# Interface changes in a minibinder designed against fatty acid-binding protein 9-like

The target was fatty acid-binding protein 9-like, from Amniota.

Target sequence: MVEPFLGTWKLVSSENFEDYMKELGVDTAARSVAGLQKPSITISADGDMVRITTESPLINTEICFKLGEEFDETTADNRKVESIVTLEGGSMIHTQKWLGKETTIKRKIVNGKMVVECTMNHIVSTRIYEKV

Starting binder sequence: QSLAEYRKLLERALKLAEKQPQAKEFLEMMKEKASKEEEVDRDELKAAFIVQRLTLRLLKKEAKKYGGSEERIKEVEKIIREVDRALQ

The predicted pose of the binder on its target:
Amino acid sequence: MVEPFLGTWKLVSSENFEDYMKELGVDTAARSVAGLQKPSITISADGDMVRITTESPLINTEICFKLGEEFDETTADNRKVESIVTLEGGSMIHTQKWLGKETTIKRKIVNGKMVVECTMNHIVSTRIYEKV
Amino acid sequence: QSLAEYRKLLERALKLAEKQPQAKEFLEMMKEKASKEEEVDRDELKAAFIVQRLTLRLLKKEAKKYGGSEERIKEVEKIIREVDRALQ
């Protein structure tokens, strides 16, 4: 069920995000800009459509999708990827594929906080959000 | 293009950012990071100046939005020009 994820969330901690972005191939300036941001994520649903909006002073993104259906996405770091978002075991799993590569963004609720695990190859970044 | 020059321009920008909360927050984070670094490679320093320029543009935008004086805006523009020269 997507309901636990609905609402607006603010970043409160971040680990290994620099290394994750390096593994994605994000250049030094872009990584530095992203590292300064403490984004808010708003997750909403309208019928079978889910929307995830990320807002910060220098970086803003939005995706809209149906669970289990592939969609085209252009990421904040300008990768053009094929994406799919699924719910598995209470986790929302966003898979991005491009140029033979793959990364996952796994969102789960732990003790009322949203824990976001970003994985590329063997690099894992953990970012924790609190509901506002 | 040097770390000392980067720090000097950052301090000048911070003095101009008292009423611009988003740009001030970023400049303070940049100052803290810079205070912990004793050496940076050439690419890292260039990236730092690029980020400084983007943050100064945000500072100028916020100053215009929240009624900053023309004198403060001109001072921010002077810093941007010095950063541009450092990047050439």

All structures and effects on binding were computed with a model rather than measured.

## 1. M30Y+E44K+I50L+V51L

Binder Met30, Ile50 and Val51 rested against target Leu36, Ala29 and Ser32, respectively, while binder Glu44 grazed target Thr28. The mutant was predicted to bind far worse than the starting design and could not be placed reliably. Added bulk may have crowded the target helix, although no single change could be blamed.

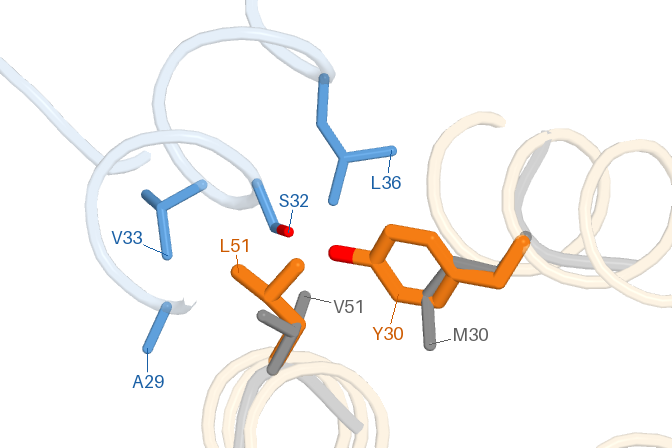
V51L and M30Y, overlaid on the earlier pose near target Ala29, Ser32, Val33 and Leu36, with old side chains gray, new ones orange and target residues blue. In every panel, a dashed line is a polar contact in that particular model; the text counts only contacts that most of the models share.

## 2. D43E+L54K

In the binder's third helix, Asp43 had no steady partner and Leu54 only brushed target Val33. Predicted binding improved, making this mutant the running best. Glu43 still lacked a stable contact, but Lys54 packed against Val33. Lysine's hydrocarbon stem may have covered the valine while leaving its charge in water, though the two changes were not separated.

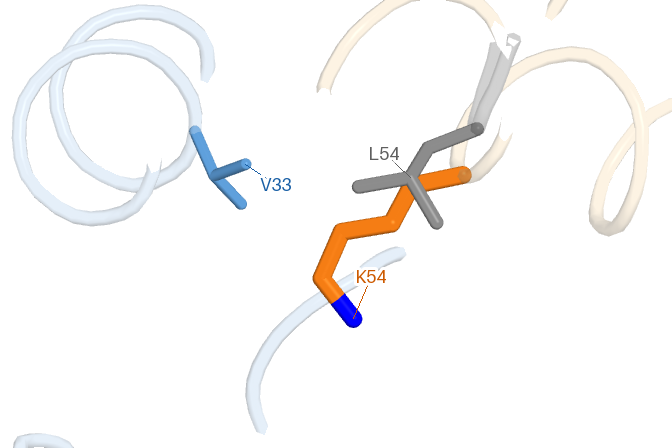
L54K beside target Val33.

## 3. F26A+K54R

Phe26, in the binder's second helix, lay against target Leu36, Pro57 and Leu58, and binder Lys54 against target Val33. Predicted affinity decreased sharply, and no dependable binding mode emerged. Removing the ring probably left that hydrophobic patch uncovered, though arginine may also have contributed.

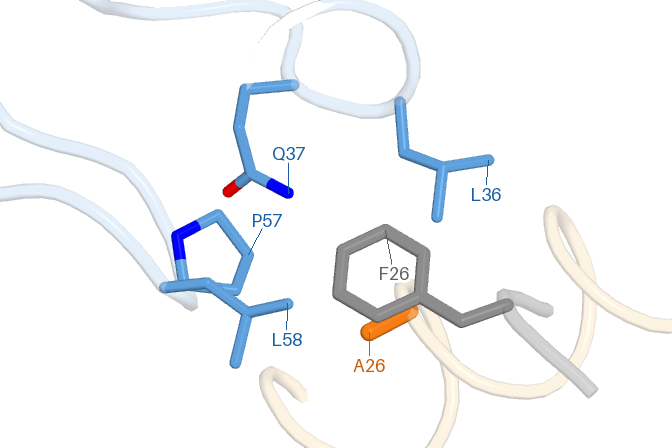
F26A with target Leu36, Gln37, Pro57 and Leu58.

## 4. A47W+T55V

In the binder's third helix, Ala47 sat against target Thr28 and Ala29, and Thr55 skimmed target Leu58. The pair was predicted to be very harmful. The binder's placement became uncertain, plausibly because tryptophan could not fit where a methyl group had met the target helix.

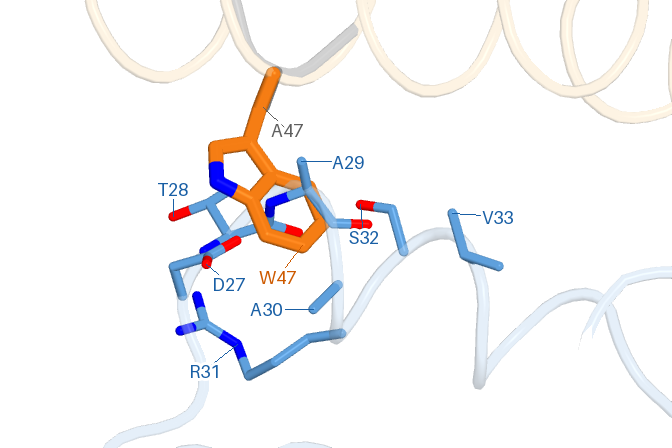
A47W, overlaid on the earlier pose beside target residues Asp27 through Val33.

## 5. Q22K

Gln22, in the binder's second helix, contacted Pro57 in a target loop. Lysine was predicted to diminish binding greatly, leaving no trustworthy pose to explain the loss. A long, positively charged side chain may have been poorly suited to this site.

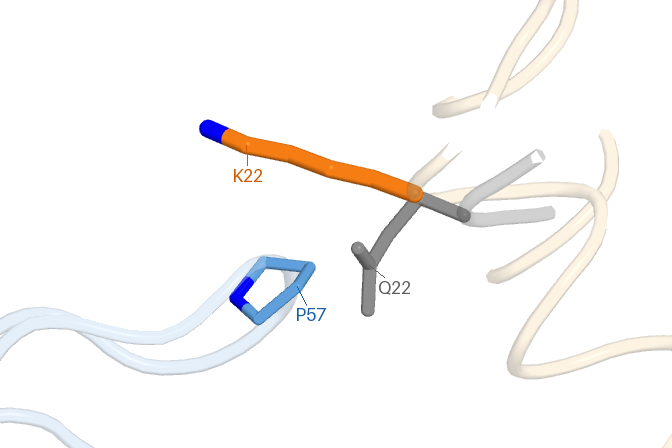
Q22K near target Pro57.

## 6. A47Y

Binder Ala47 presented its methyl group to target Thr28 and Ala29. With tyrosine there, predicted binding was greatly reduced and the complex was poorly defined. This single change suggested that the two helices approached too closely to admit an aromatic ring.

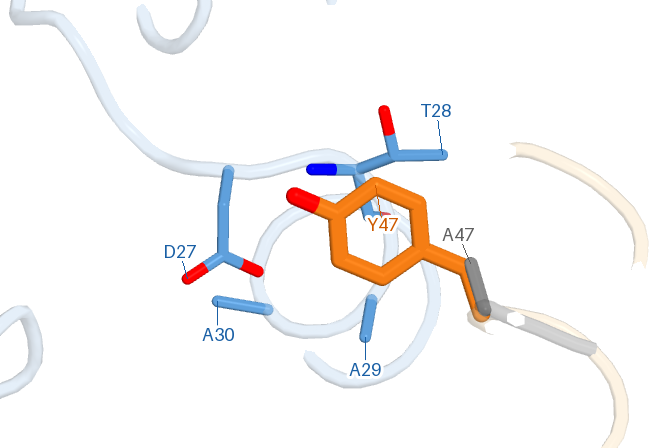
A47Y, overlaid on the earlier pose beside target Asp27, Thr28, Ala29 and Ala30.

## 7. F26M

Binder Phe26 covered target Leu36, Pro57 and Leu58. Predicted binding was essentially unchanged, and the change was not kept. Methionine reached the same residues, suggesting that a flexible hydrophobic chain could replace the ring. Elsewhere, binder Glu43 gained packing and a hydrogen bond with target Thr28, and binder Val51 shifted from target Ala29 to Ser32.

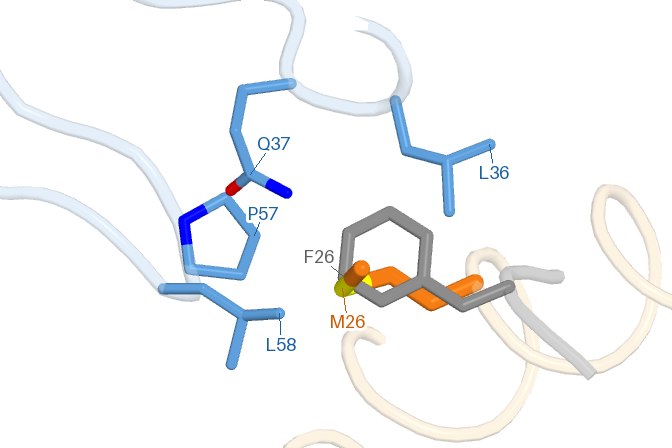
F26M with target Leu36, Gln37, Pro57 and Leu58.

## 8. A47F+K54V

Binder Ala47 met target Thr28 and Ala29, while binder Lys54 met target Val33. The mutant was predicted to bind much worse and had no reliable pose. Crowding at position 47 would fit the results for tryptophan and tyrosine, although valine's effect was not isolated.

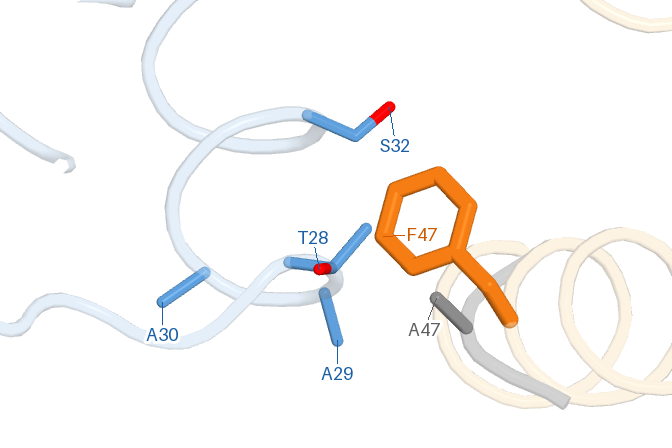
A47F with target Thr28, Ala29, Ala30 and Ser32.

## 9. Q22M

Binder Gln22 leaned on target Pro57. Predicted affinity decreased with methionine. The new side chain still packed against the proline, so the contacts did not explain the decline.

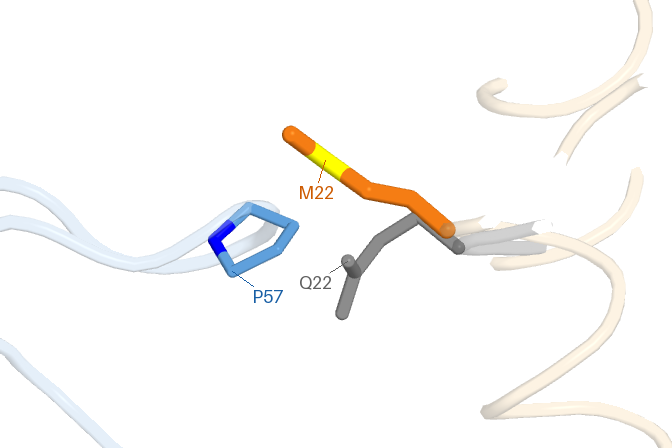
Q22M near target Pro57.

## 10. M29E

Met29, in the binder's second helix, lay on target Leu36. The change was predicted to boost binding and entered the running best. Glu29 preserved that contact and added a salt bridge to Lys38 in a target loop. Glutamate probably suited this boundary between nonpolar and charged surface, its stem meeting the leucine and its carboxylate the lysine.

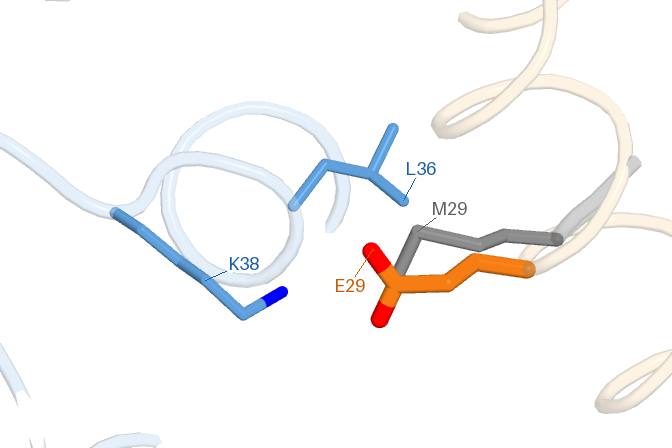
M29E with target Leu36 and Lys38.

## 11. E39N+T55V

Glu39, in a binder loop, made no lasting target contact, and binder Thr55 grazed target Leu58. The pair was predicted to be helpful, and both changes were carried forward. Asn39 remained without a partner, Val55 lightly touched target Leu36 and Leu58, and binder Glu25 lost its salt bridge to target Lys38. Swapping threonine's hydroxyl for a methyl may have suited the leucines, but neither change could be credited alone.

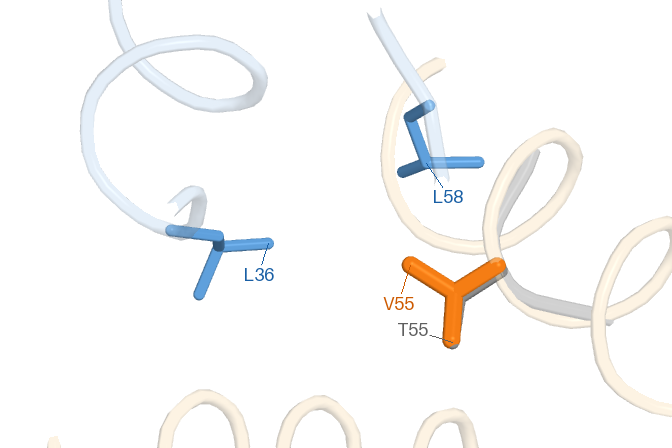
T55V with target Leu36 and Leu58.

## 12. K54P

Binder Lys54 rested on target Val33. Proline was predicted to diminish binding severely. It contacted target Leu58 instead and, lacking a backbone amide hydrogen, probably distorted the binder's third helix.

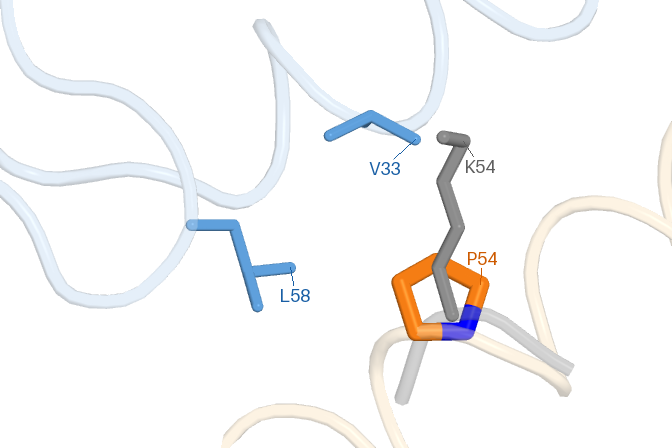
K54P with target Val33 and Leu58.

## 13. Q22N+E25R+F26L+V51L

Binder Gln22 contacted target Pro57, and binder Glu25 just reached target Lys38. Binder Phe26 spanned target Leu36, Gln37, Pro57 and Leu58, while binder Val51 met target Ala29 and Val33. The mutant was predicted to bind worse than the running best.

Asn22 kept the proline contact, Arg25 brushed that same proline, Leu26 lost target Gln37, and Leu51 lay against target Ser32, Val33 and Leu36. Charge reversal near target Lys38 or extra bulk at position 51 could have been responsible, but the effects were confounded.

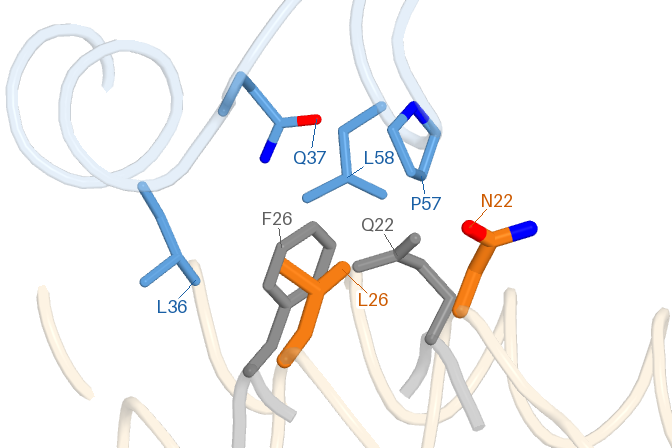
F26L and Q22N with target Leu36, Gln37, Pro57 and Leu58.

## 14. Q22V+V55Y

Binder Gln22 sat on target Pro57, and binder Val55 skimmed target Leu36 and Leu58. Predicted affinity decreased steeply, with no convincing bound arrangement. Tyrosine may have been too large for its site, or β-branched valine may have suited the second helix poorly.

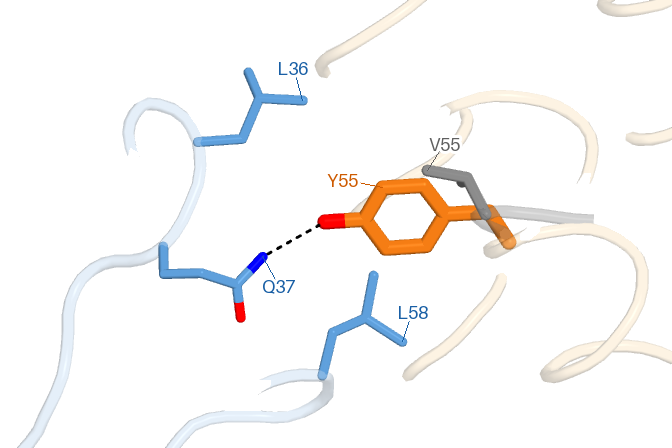
V55Y with target Leu36, Gln37 and Leu58.

## 15. E29A+K54T

Binder Glu29 touched target Leu36 and paired with target Lys38, while binder Lys54 covered target Val33. The changes were predicted to be roughly harmless but were not adopted. Ala29 only grazed Leu36, Thr54 contacted target Leu58, and binder Glu25 regained its salt bridge to Lys38. That restored pairing may have offset the loss of Glu29.

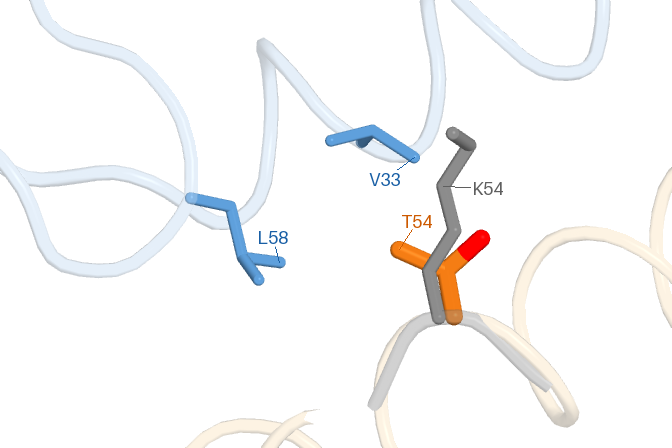
K54T with target Val33 and Leu58.

## 16. Q22A+L58Y

Binder Gln22 met target Pro57, and the binder's own Leu58, in its third helix, met target Pro57 and Leu58. Predicted binding was about unchanged, so the running best stood. Ala22 scarcely reached the proline, while Tyr58 retained both loop contacts. Either both changes were tolerated, or a gain from one masked a loss from the other.

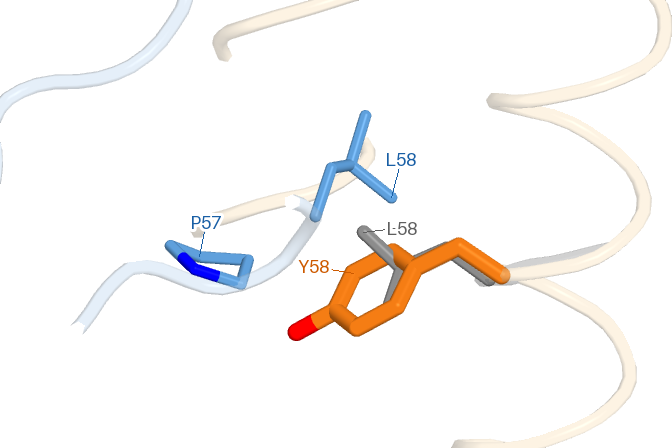
Binder L58Y beside target Pro57 and Leu58.

## 17. K8S+F26M+Q52M+L58Y

Lys8 and Gln52, in the binder's first and third helices, had no steady target contacts. Binder Phe26 touched target Leu36, Gln37, Pro57 and Leu58, sharing the last two with binder Leu58. Predicted affinity increased, and all four changes were kept.

Ser8 and Met52 gained no partners, Met26 retained all but target Gln37, and Tyr58 lay on target Pro57 and Leu58. These contacts did not explain the gain. Because F26M alone and L58Y with Q22A had been neutral, it may have arisen from the combination or from effects on the binder's fold.

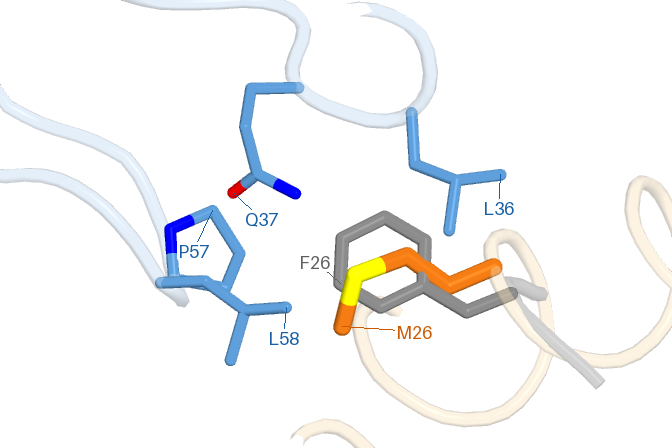
F26M with target Leu36, Gln37, Pro57 and Leu58.

## The final design and the target's preferences

Mutant 17 was the best overall. It carried K8S+F26M+M29E+E39N+D43E+Q52M+L54K+T55V+L58Y, had a confidently modelled interface, and was predicted to bind far better than the starting design.

Final binder sequence: QSLAEYRSLLERALKLAEKQPQAKEMLEEMKEKASKEENVDREELKAAFIVMRKVLRYLKKEAKKYGGSEERIKEVEKIIREVDRALQ

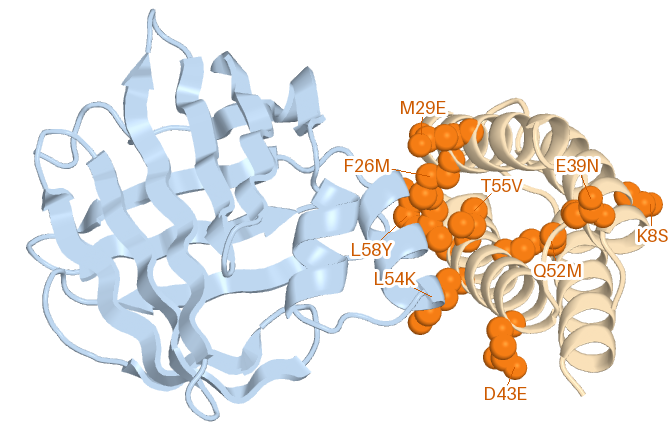
The final complex, with the target pale blue, the binder pale orange and side chains that differ from the start as orange spheres.

The predictions favored hydrophobic cover over target Leu36, Pro57 and Leu58, supplied by methionine or phenylalanine at binder position 26, methionine at 30, and tyrosine or leucine at 58. They also favored an acidic side chain within reach of target Lys38, with binder Glu29 giving the only gain traced to a single change. Along the target helix, the binder's small Ala47 fitted against Thr28 and Ala29, while its aliphatic Ile50 and Val51, together with Lys54, covered target Ala29 and Val33. Beside target Pro57, glutamine was preferred at binder position 22, although alanine was tolerated alongside Tyr58.

The predictions disfavored aromatic rings at binder position 47, proline at 54, and lysine or methionine at 22. Alanine at 26, leucine at 51 and tyrosine at 30 or 55 also appeared worth avoiding, with less certainty because each was tested only alongside other changes.